# Mutating a minibinder against a sensor histidine kinase

The binder covered a mixed surface on a two-component sensor histidine kinase from Planctomycetota: the edge of a β-strand, the face of a neighbouring helix, and a hydrophobic loop near the N-terminus.

Target sequence: MSHLWIDPNSCESLAILVESVASVLLTQNPAPICLEVDIDSSIKLPANPNQTVDLIRSMVIQAVAEMTDGGELTITAVDAPGGLELEVADTGRAVELRETRIPFAVAAVGARIHWQNCPQGGAAATVVFRPEQGAARIAA

Starting binder, 68 residues: YERPPLEKDGRRLVSYPVIKTDDPKHIEDMVFFFENLARALGLDVEAEYDKKEKTLYIELYKRLGKNN

Here is the predicted structure of the unmutated complex.
């Protein structure tokens, strides 16, 4: 089992899945990173559990790579008019200094992704899912 | 940004989750998760819920000394 304390087949909450997956990854990271999660507990998974886990892992790993001396990772989600949005914000380098490629896990669920600089420094990656099946336009 | 002390009472901070929620079931599930995570990894865990901020604070620590 690749996850010790969360069974994807029984987890329907995006918040729980994000909190558990990210926490395991950050606990194993050599540099301390503060994790903040602000996701309404009623928001359901935007894809099947394994795809959602892969997406979360990819997003977190990518952000952590920009914070080699530690920092802060903030994960939020909101139902927006254009679909569910999942944002992973870090305190690392500005977007202009990064290689911002679409992770396979994002393309696999038919979601879109964009990056922007944060006012306090660092950058945020925002994944936008389709409200129904999340697969109408695949960027990769 | 939010930075707890790296060392507290002879222990080193490993993880500091901050979870925004006012859902009692969500709080219960995540406290249970972090207690099990800490037990599995041999860590100390501290949890506190702030009702005004609607925020669950978790701190995971390991003891300093043998295996840094």
């Amino acid at each position: 089992m690749s996850h010790l304390w969360i069974d994807p087949n029984s987890c329907e909450s995006l918040a729980i899945l994000v909190e558990s997956v990210a926490s395991v990854l950050l606990t194993q990271n050599p540099a301390p990173i503060c994790l903040e999660v602000d996701i309404d507990s009623s928001i359901k998974l935007p894809a099947n559990p394994n795809q959602t886990v892969d997406l979360i892992r990819s997003m977190v790993i990518q952000a952590v790579a920009e914070m080699t001396d530690g920092g802060e990772l903030t994960i939020t989600a909101v139902d927006a008019p254009g679909g569910l949005e999942l944002e992973v914000a870090d305190t690392g380098r500005a977007v202009e200094l990064r290689e911002t490629r679409i992770p396979f896990a994002v393309a696999a669920v038919g979601a879109r992704i964009h990056w922007q600089n944060c006012p306090q420094g660092g950058a945020a990656a925002t994944v936008v899912f389709r409200p129904e099946q999340g697969a109408a336009r695949i960027a990769a | 940004y939010e930075r707890p002390p790296l060392e507290k009472d002879g222990r080193r901070l490993v993880s500091y989750p901050v979870i925004k929620t006012d859902d009692p079931k969500h709080i219960e599930d995540m406290v249970f998760f972090f207690e099990n995570l800490a037990r599995a990894l041999g860590l100390d865990v501290e949890a506190e819920y702030d009702k005004k901020e609607k925020t669950l604070y978790i701190e995971l620590y390991k003891r300093l000394g043998k295996n840094n």

The binder's first strand paired with the target strand through backbone hydrogen bonds to Leu35 and Val37. Its first helix lay along the target helix from Ile16 to Thr27 and reached the target's loop residues Trp5 and Ile6.

All structures and outcomes here were computed, and no affinity was measured. Each round mutated the best binder so far, the incumbent, and was judged against it.

## Round 1: Val14Gln/Phe34Leu

Val14Gln/Phe34Leu ranked far worse. Binder Val14 had rested against target Thr27, and binder Phe34 against target Ser23. The variant could not be placed reliably, so its contacts were unknown. Added polarity at one position or lost bulk at the other may have loosened the fit to the target helix.

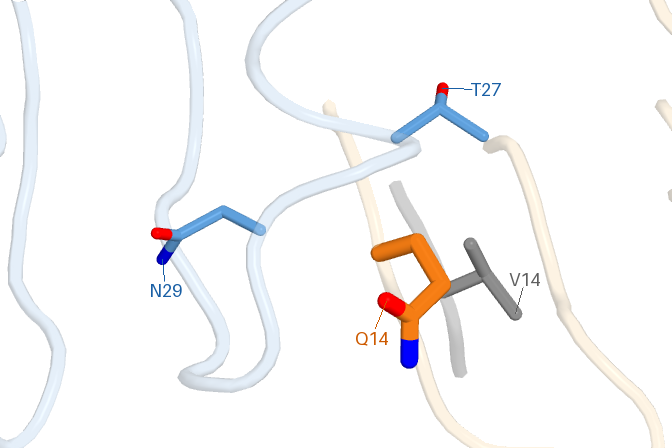
Val14Gln, with the old side chain in gray, the new one in orange, and target Thr27 and Asn29 in blue. These views use one predicted model apiece and draw its polar contacts as dashes; the text goes by what most predictions agree on, which may be fewer bonds.

## Round 2: Asp23Ser/Met30Lys/Asn36Ala

With Asp23Ser/Met30Lys/Asn36Ala, predicted affinity decreased sharply. In the incumbent, Asp23 hydrogen-bonded to target Ser41, Met30 lay against target Ile16 and Glu19, and Asn36 touched target Trp5. No dependable pose emerged. Shortened side chains or a charge beside the target's isoleucine could have been responsible.

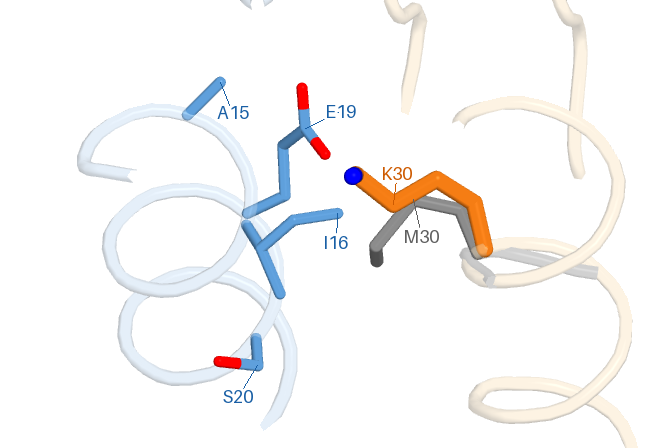
Met30Lys, overlaid on the incumbent's pose, near target Ile16, Glu19 and Ser20.

## Round 3: Tyr1Phe/Ser15Lys/Val18Phe

Tyr1Phe/Ser15Lys/Val18Phe was expected to hurt considerably. Binder Tyr1 had no stable contact, Ser15 only grazed target Thr27, and Val18 sat in the paired strand against target Glu36. The variant's placement was uncertain, but the enlarged strand residues were likelier causes than the change at the terminus.

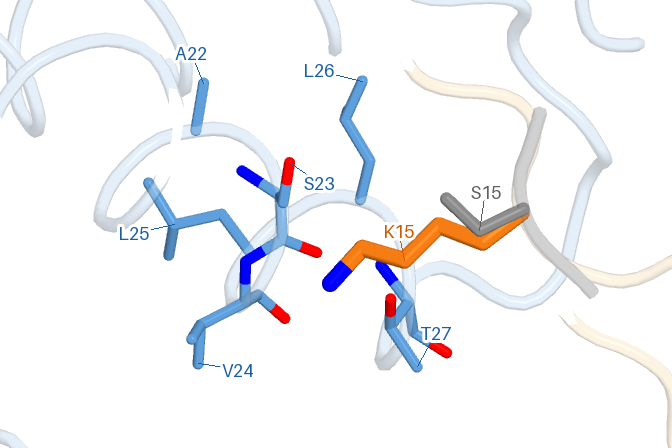
Ser15Lys, overlaid on the incumbent's pose, near target Ser23, Leu26 and Thr27.

## Round 4: Glu2Tyr/Val18Arg/His26Lys

Predicted affinity was much lower for Glu2Tyr/Val18Arg/His26Lys. Binder Glu2 had no regular partner and Val18 adjoined target Glu36, while His26 fitted among target Ile16, Glu19 and Ser41, hydrogen-bonding to the glutamate. A flexible lysine may have replaced that ring poorly, although the lack of a reliable model left the cause open.

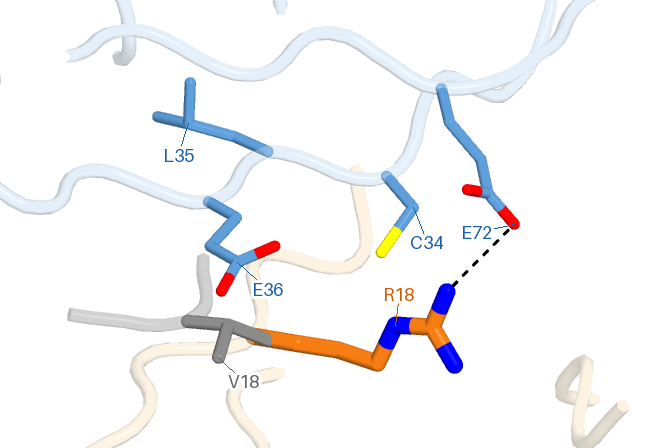
Val18Arg beside target Cys34, Leu35, Glu36 and Glu72.

## Round 5: Phe33Trp

Phe33Trp alone ranked far worse. The binder's phenylalanine had nestled among target Trp5, Ile6 and Ser20, and the mutant had no well-defined pose. Because tryptophan is also aromatic, the result suggested a limit on size or shape where the target's loop met its helix.

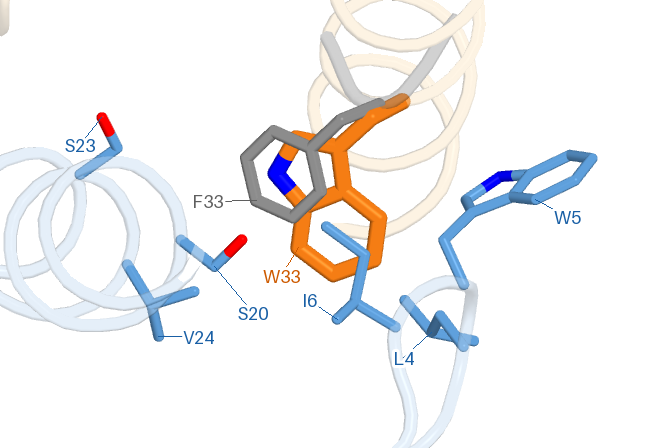
Phe33Trp among target Trp5, Ile6, Ser20 and Val24.

## Round 6: Tyr1Met/Tyr16Phe/Met30Gln

Tyr1Met/Tyr16Phe/Met30Gln brought a large decrease in predicted affinity. Binder Tyr1 had no lasting contact, whereas Tyr16 had touched target Cys34 and Met30 had covered target Ile16 and Glu19. The mutations removed a hydroxyl from the strand and made the helix more polar, but their effects were confounded and the new contacts unresolved.

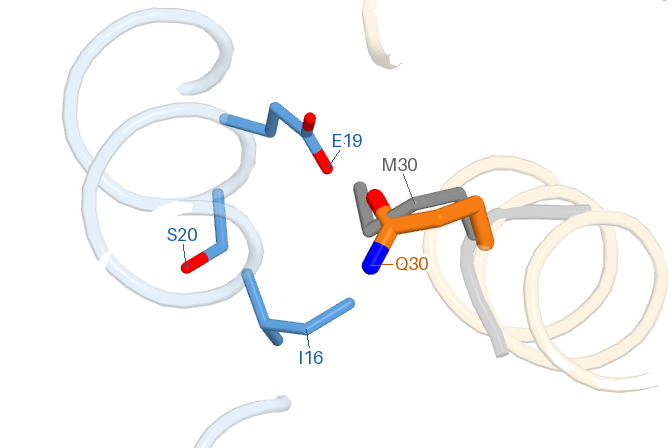
Met30Gln, overlaid on the incumbent's pose, near target Ile16, Glu19 and Ser20.

## Round 7: Ile19Thr/Asn36Tyr

The Ile19Thr/Asn36Tyr variant ranked much worse. Binder Ile19 had leaned on target Glu19, and binder Asn36 on target Trp5. Threonine offered less nonpolar surface, and tyrosine might have crowded the tryptophan, but there was no trustworthy pose to test either idea.

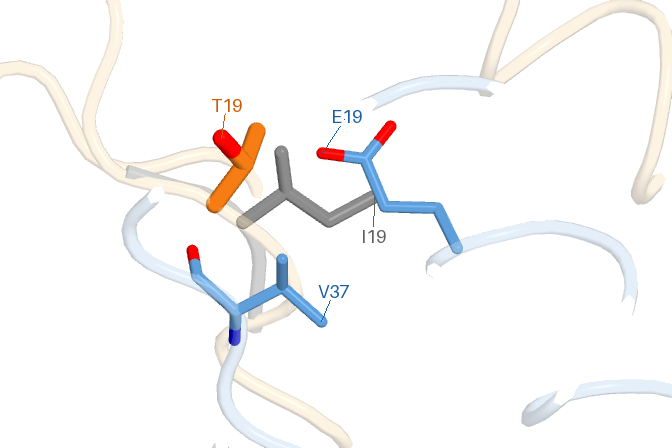
Ile19Thr, overlaid on the incumbent's pose, near target Glu19 and Val37.

## Round 8: Leu37Ile/Leu41Pro

Leu37Ile/Leu41Pro was expected to hurt severely. These leucines of the binder helix had contacted target Trp5 and Thr27, respectively, and the variant could not be positioned with confidence. Proline lacks a backbone amide hydrogen and β-branched isoleucine suits helices less than leucine does, so the helix itself may have suffered.

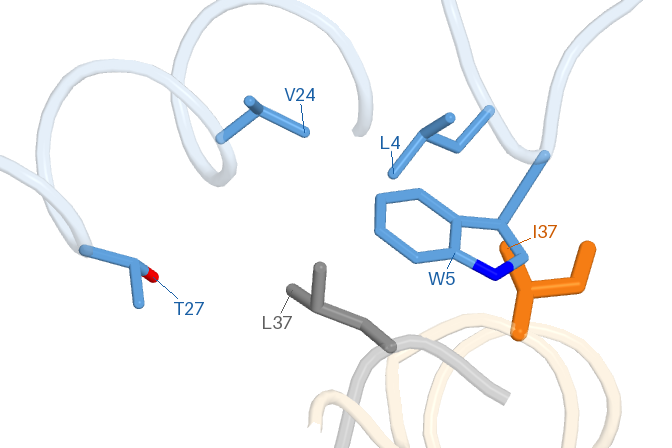
Leu37Ile, overlaid on the incumbent's pose, near target Trp5, Val24 and Thr27.

## Round 9: Tyr16Phe

Tyr16Phe by itself gave far lower predicted affinity, leaving the starting design as the incumbent. Binder Tyr16 had lain against target Cys34 and formed a backbone hydrogen bond with target Leu35. Phenylalanine could in principle do both, so the contacts did not explain why this variant lacked a reliable pose.

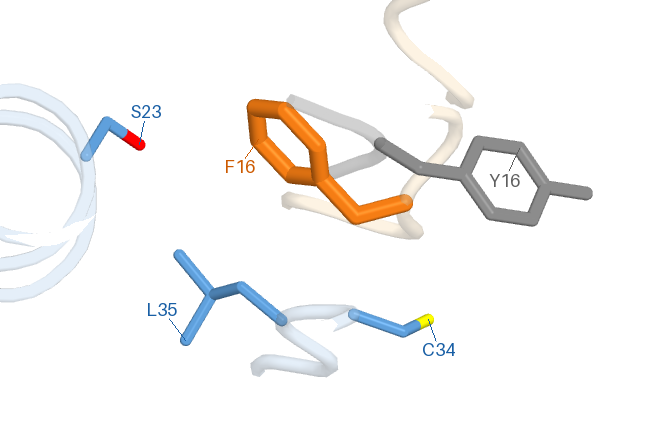
Tyr16Phe, overlaid on the incumbent's pose, near target Ser23, Cys34 and Leu35.

## Round 10: Val18Arg

Val18Arg by itself increased predicted affinity, and the variant became the incumbent. Arginine kept the backbone bonds to target Leu35 and Val37 and the contact with target Glu36, while also reaching target Cys34. Binder Pro17 gained contact with target Leu35.

A long, positive side chain plausibly suited the nearby glutamate. The result also suggested that round 4's loss involved the accompanying mutations.

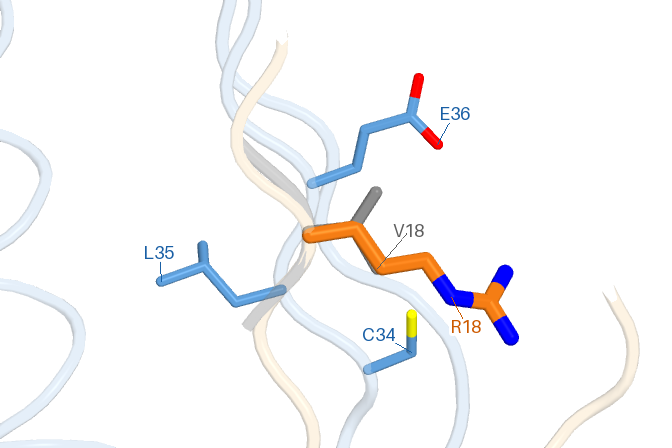
Val18Arg beside target Cys34, Leu35 and Glu36.

## Round 11: Tyr16Trp/Phe33Asp

Tyr16Trp/Phe33Asp ranked far worse than the new incumbent. Binder Trp16 touched target Pro32, Ile33 and Cys34, just as the incumbent's tyrosine did. Binder Asp33 gave up phenylalanine's contacts with target Ile6 and Ser20 and met target Trp5 instead. Elsewhere, binder Asp29 reached target Ile16, and binder Val14 left target Thr27. Putting a carboxylate in a largely hydrophobic site was the likelier cause, though it was not tested alone.

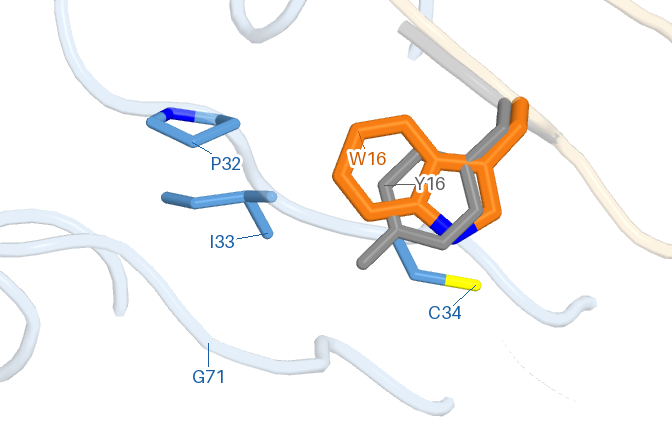
Tyr16Trp beside target Pro32, Ile33, Cys34 and Gly71.

## Round 12: Ser15Leu/Arg18Val

Predicted affinity was higher with Ser15Leu/Arg18Val, and both mutations were carried forward. Binder Ser15 had only brushed target Leu26 and Ile33, whereas leucine packed against them and target Ser23. The restored Val18 kept the strand pairing but lost target Cys34, and binder Pro17 drew back from target Leu35. Binder Tyr16 gained backbone bonds to target Ile33 and Leu35, and Tyr1 hydrogen-bonded to target Glu36.

Since arginine had outranked valine earlier, leucine probably drove the gain by filling nonpolar space between the target's helix and strand, but no variant isolated it.

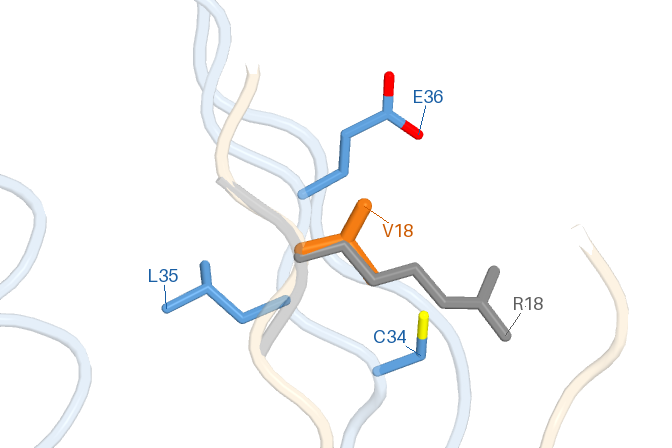
Arg18Val beside target Cys34, Leu35 and Glu36.

## Round 13: Tyr16Phe/Pro17Val/Lys20Arg

Tyr16Phe/Pro17Val/Lys20Arg was expected to help, and all three entered the incumbent. Binder Val17 settled against target Leu35, which proline had merely skimmed. Binder Arg20 added a salt bridge to target Glu36 while keeping lysine's backbone bond to target Val37 and contact with target Asp38. Binder Phe16 retained target Cys34 and Leu35, although both it and binder Leu15 lost target Ile33. Binder Arg3 newly reached target Glu72.

Valine's preference for strands and the new charge pair could each have contributed. Tyr16Phe, costly alone in round 9, was either tolerated or outweighed in this setting.

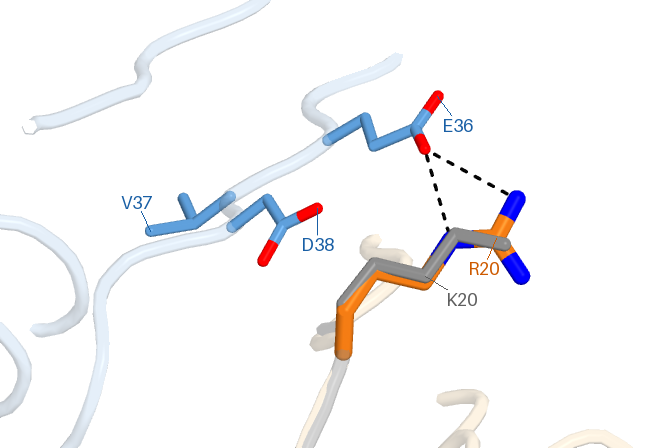
Lys20Arg beside target Glu36, Val37 and Asp38.

## Round 14: Met30Gln

Met30Gln left predicted affinity about the same and was not kept. Like methionine, glutamine lay against target Ile16 and Glu19, and it added a hydrogen bond to the glutamate. Binder Leu37 gained target Val24, while binder Phe33 lost target Ile6. These changes may have cancelled, particularly as a new hydrogen bond must repay the cost of displacing water.

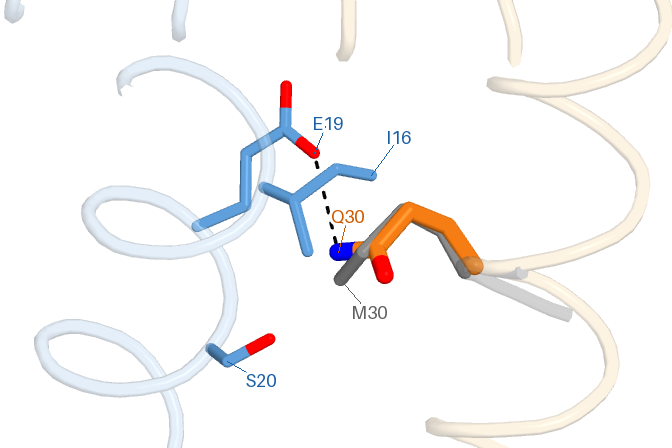
Met30Gln beside target Ile16, Glu19 and Ser20.

## Round 15: Tyr1Lys

Tyr1Lys ranked roughly level with the incumbent, which stayed in place. The binder's tyrosine had made only glancing contact with target Glu36, and lysine found no consistent partner. The terminus was probably too mobile for a complementary charge to matter.

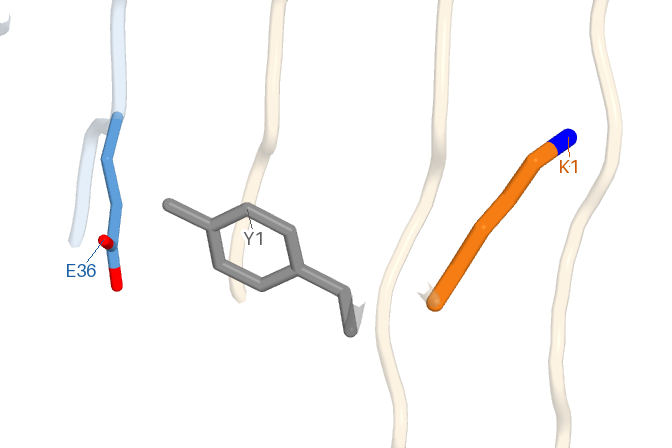
Tyr1Lys shown with target Glu36.

## Round 16: Leu15His/Val18His

With Leu15His/Val18His, predicted affinity decreased, and neither mutation was kept. Binder His15 preserved leucine's contacts with target Ser23 and Leu26, hydrogen-bonded to that serine, and reached target Thr27 and Leu35. Binder His18 made the same contacts as valine. However, binder Arg3 lost target Glu72, and binder Leu41 lost target Thr27. Those losses, or partial burial of a polar ring, may have outweighed the added contacts.

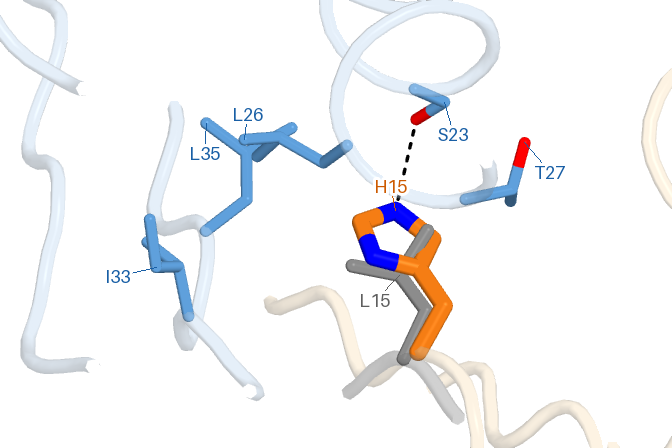
Leu15His among target Ser23, Leu26, Thr27, Ile33 and Leu35.

## The best design

The round 13 variant was the best overall and ranked far better than the start, from which it differed by Ser15Leu/Tyr16Phe/Pro17Val/Lys20Arg.

Final binder: YERPPLEKDGRRLVLFVVIRTDDPKHIEDMVFFFENLARALGLDVEAEYDKKEKTLYIELYKRLGKNN

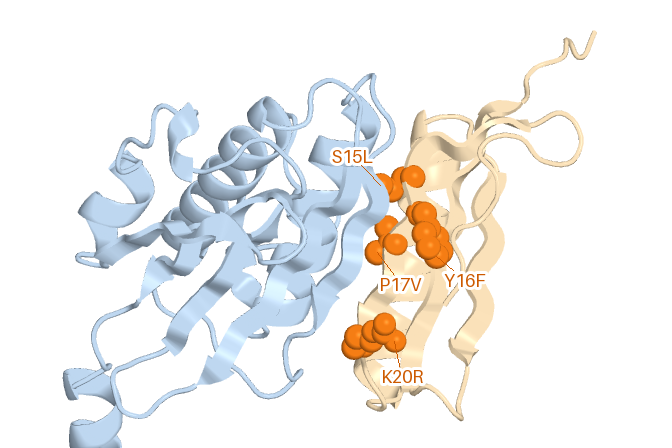
The final complex, with the target in pale blue, the binder in pale orange, and side chains that differ from the start as orange spheres.

## What this target wanted from a binder

The predictions favored a binder strand whose positions 16, 18 and 20 paired through the backbone with target Leu35 and Val37. The best version carried nonpolar Leu15 against target Ser23 and Leu26, Val17 against target Leu35, and a positive Arg20 beside target Glu36. Binder position 18 accommodated valine or arginine. Position 16 held an aromatic ring against target Cys34, with phenylalanine acceptable only in the remodelled strand.

On the binder helix, the predictions favored keeping His26 at target Glu19, Phe33 among target Trp5, Ile6 and Ser20, and hydrophobic residues at positions 34, 37 and 41, although most of these were changed only in combination. Methionine and glutamine served about equally at binder position 30 in the best design.

The clearest change to avoid was tryptophan at binder position 33. Combined mutations also cast doubt on aspartate there, lysine or histidine at position 15, and proline in the helix. Extra contacts or hydrogen bonds did not by themselves ensure higher predicted affinity.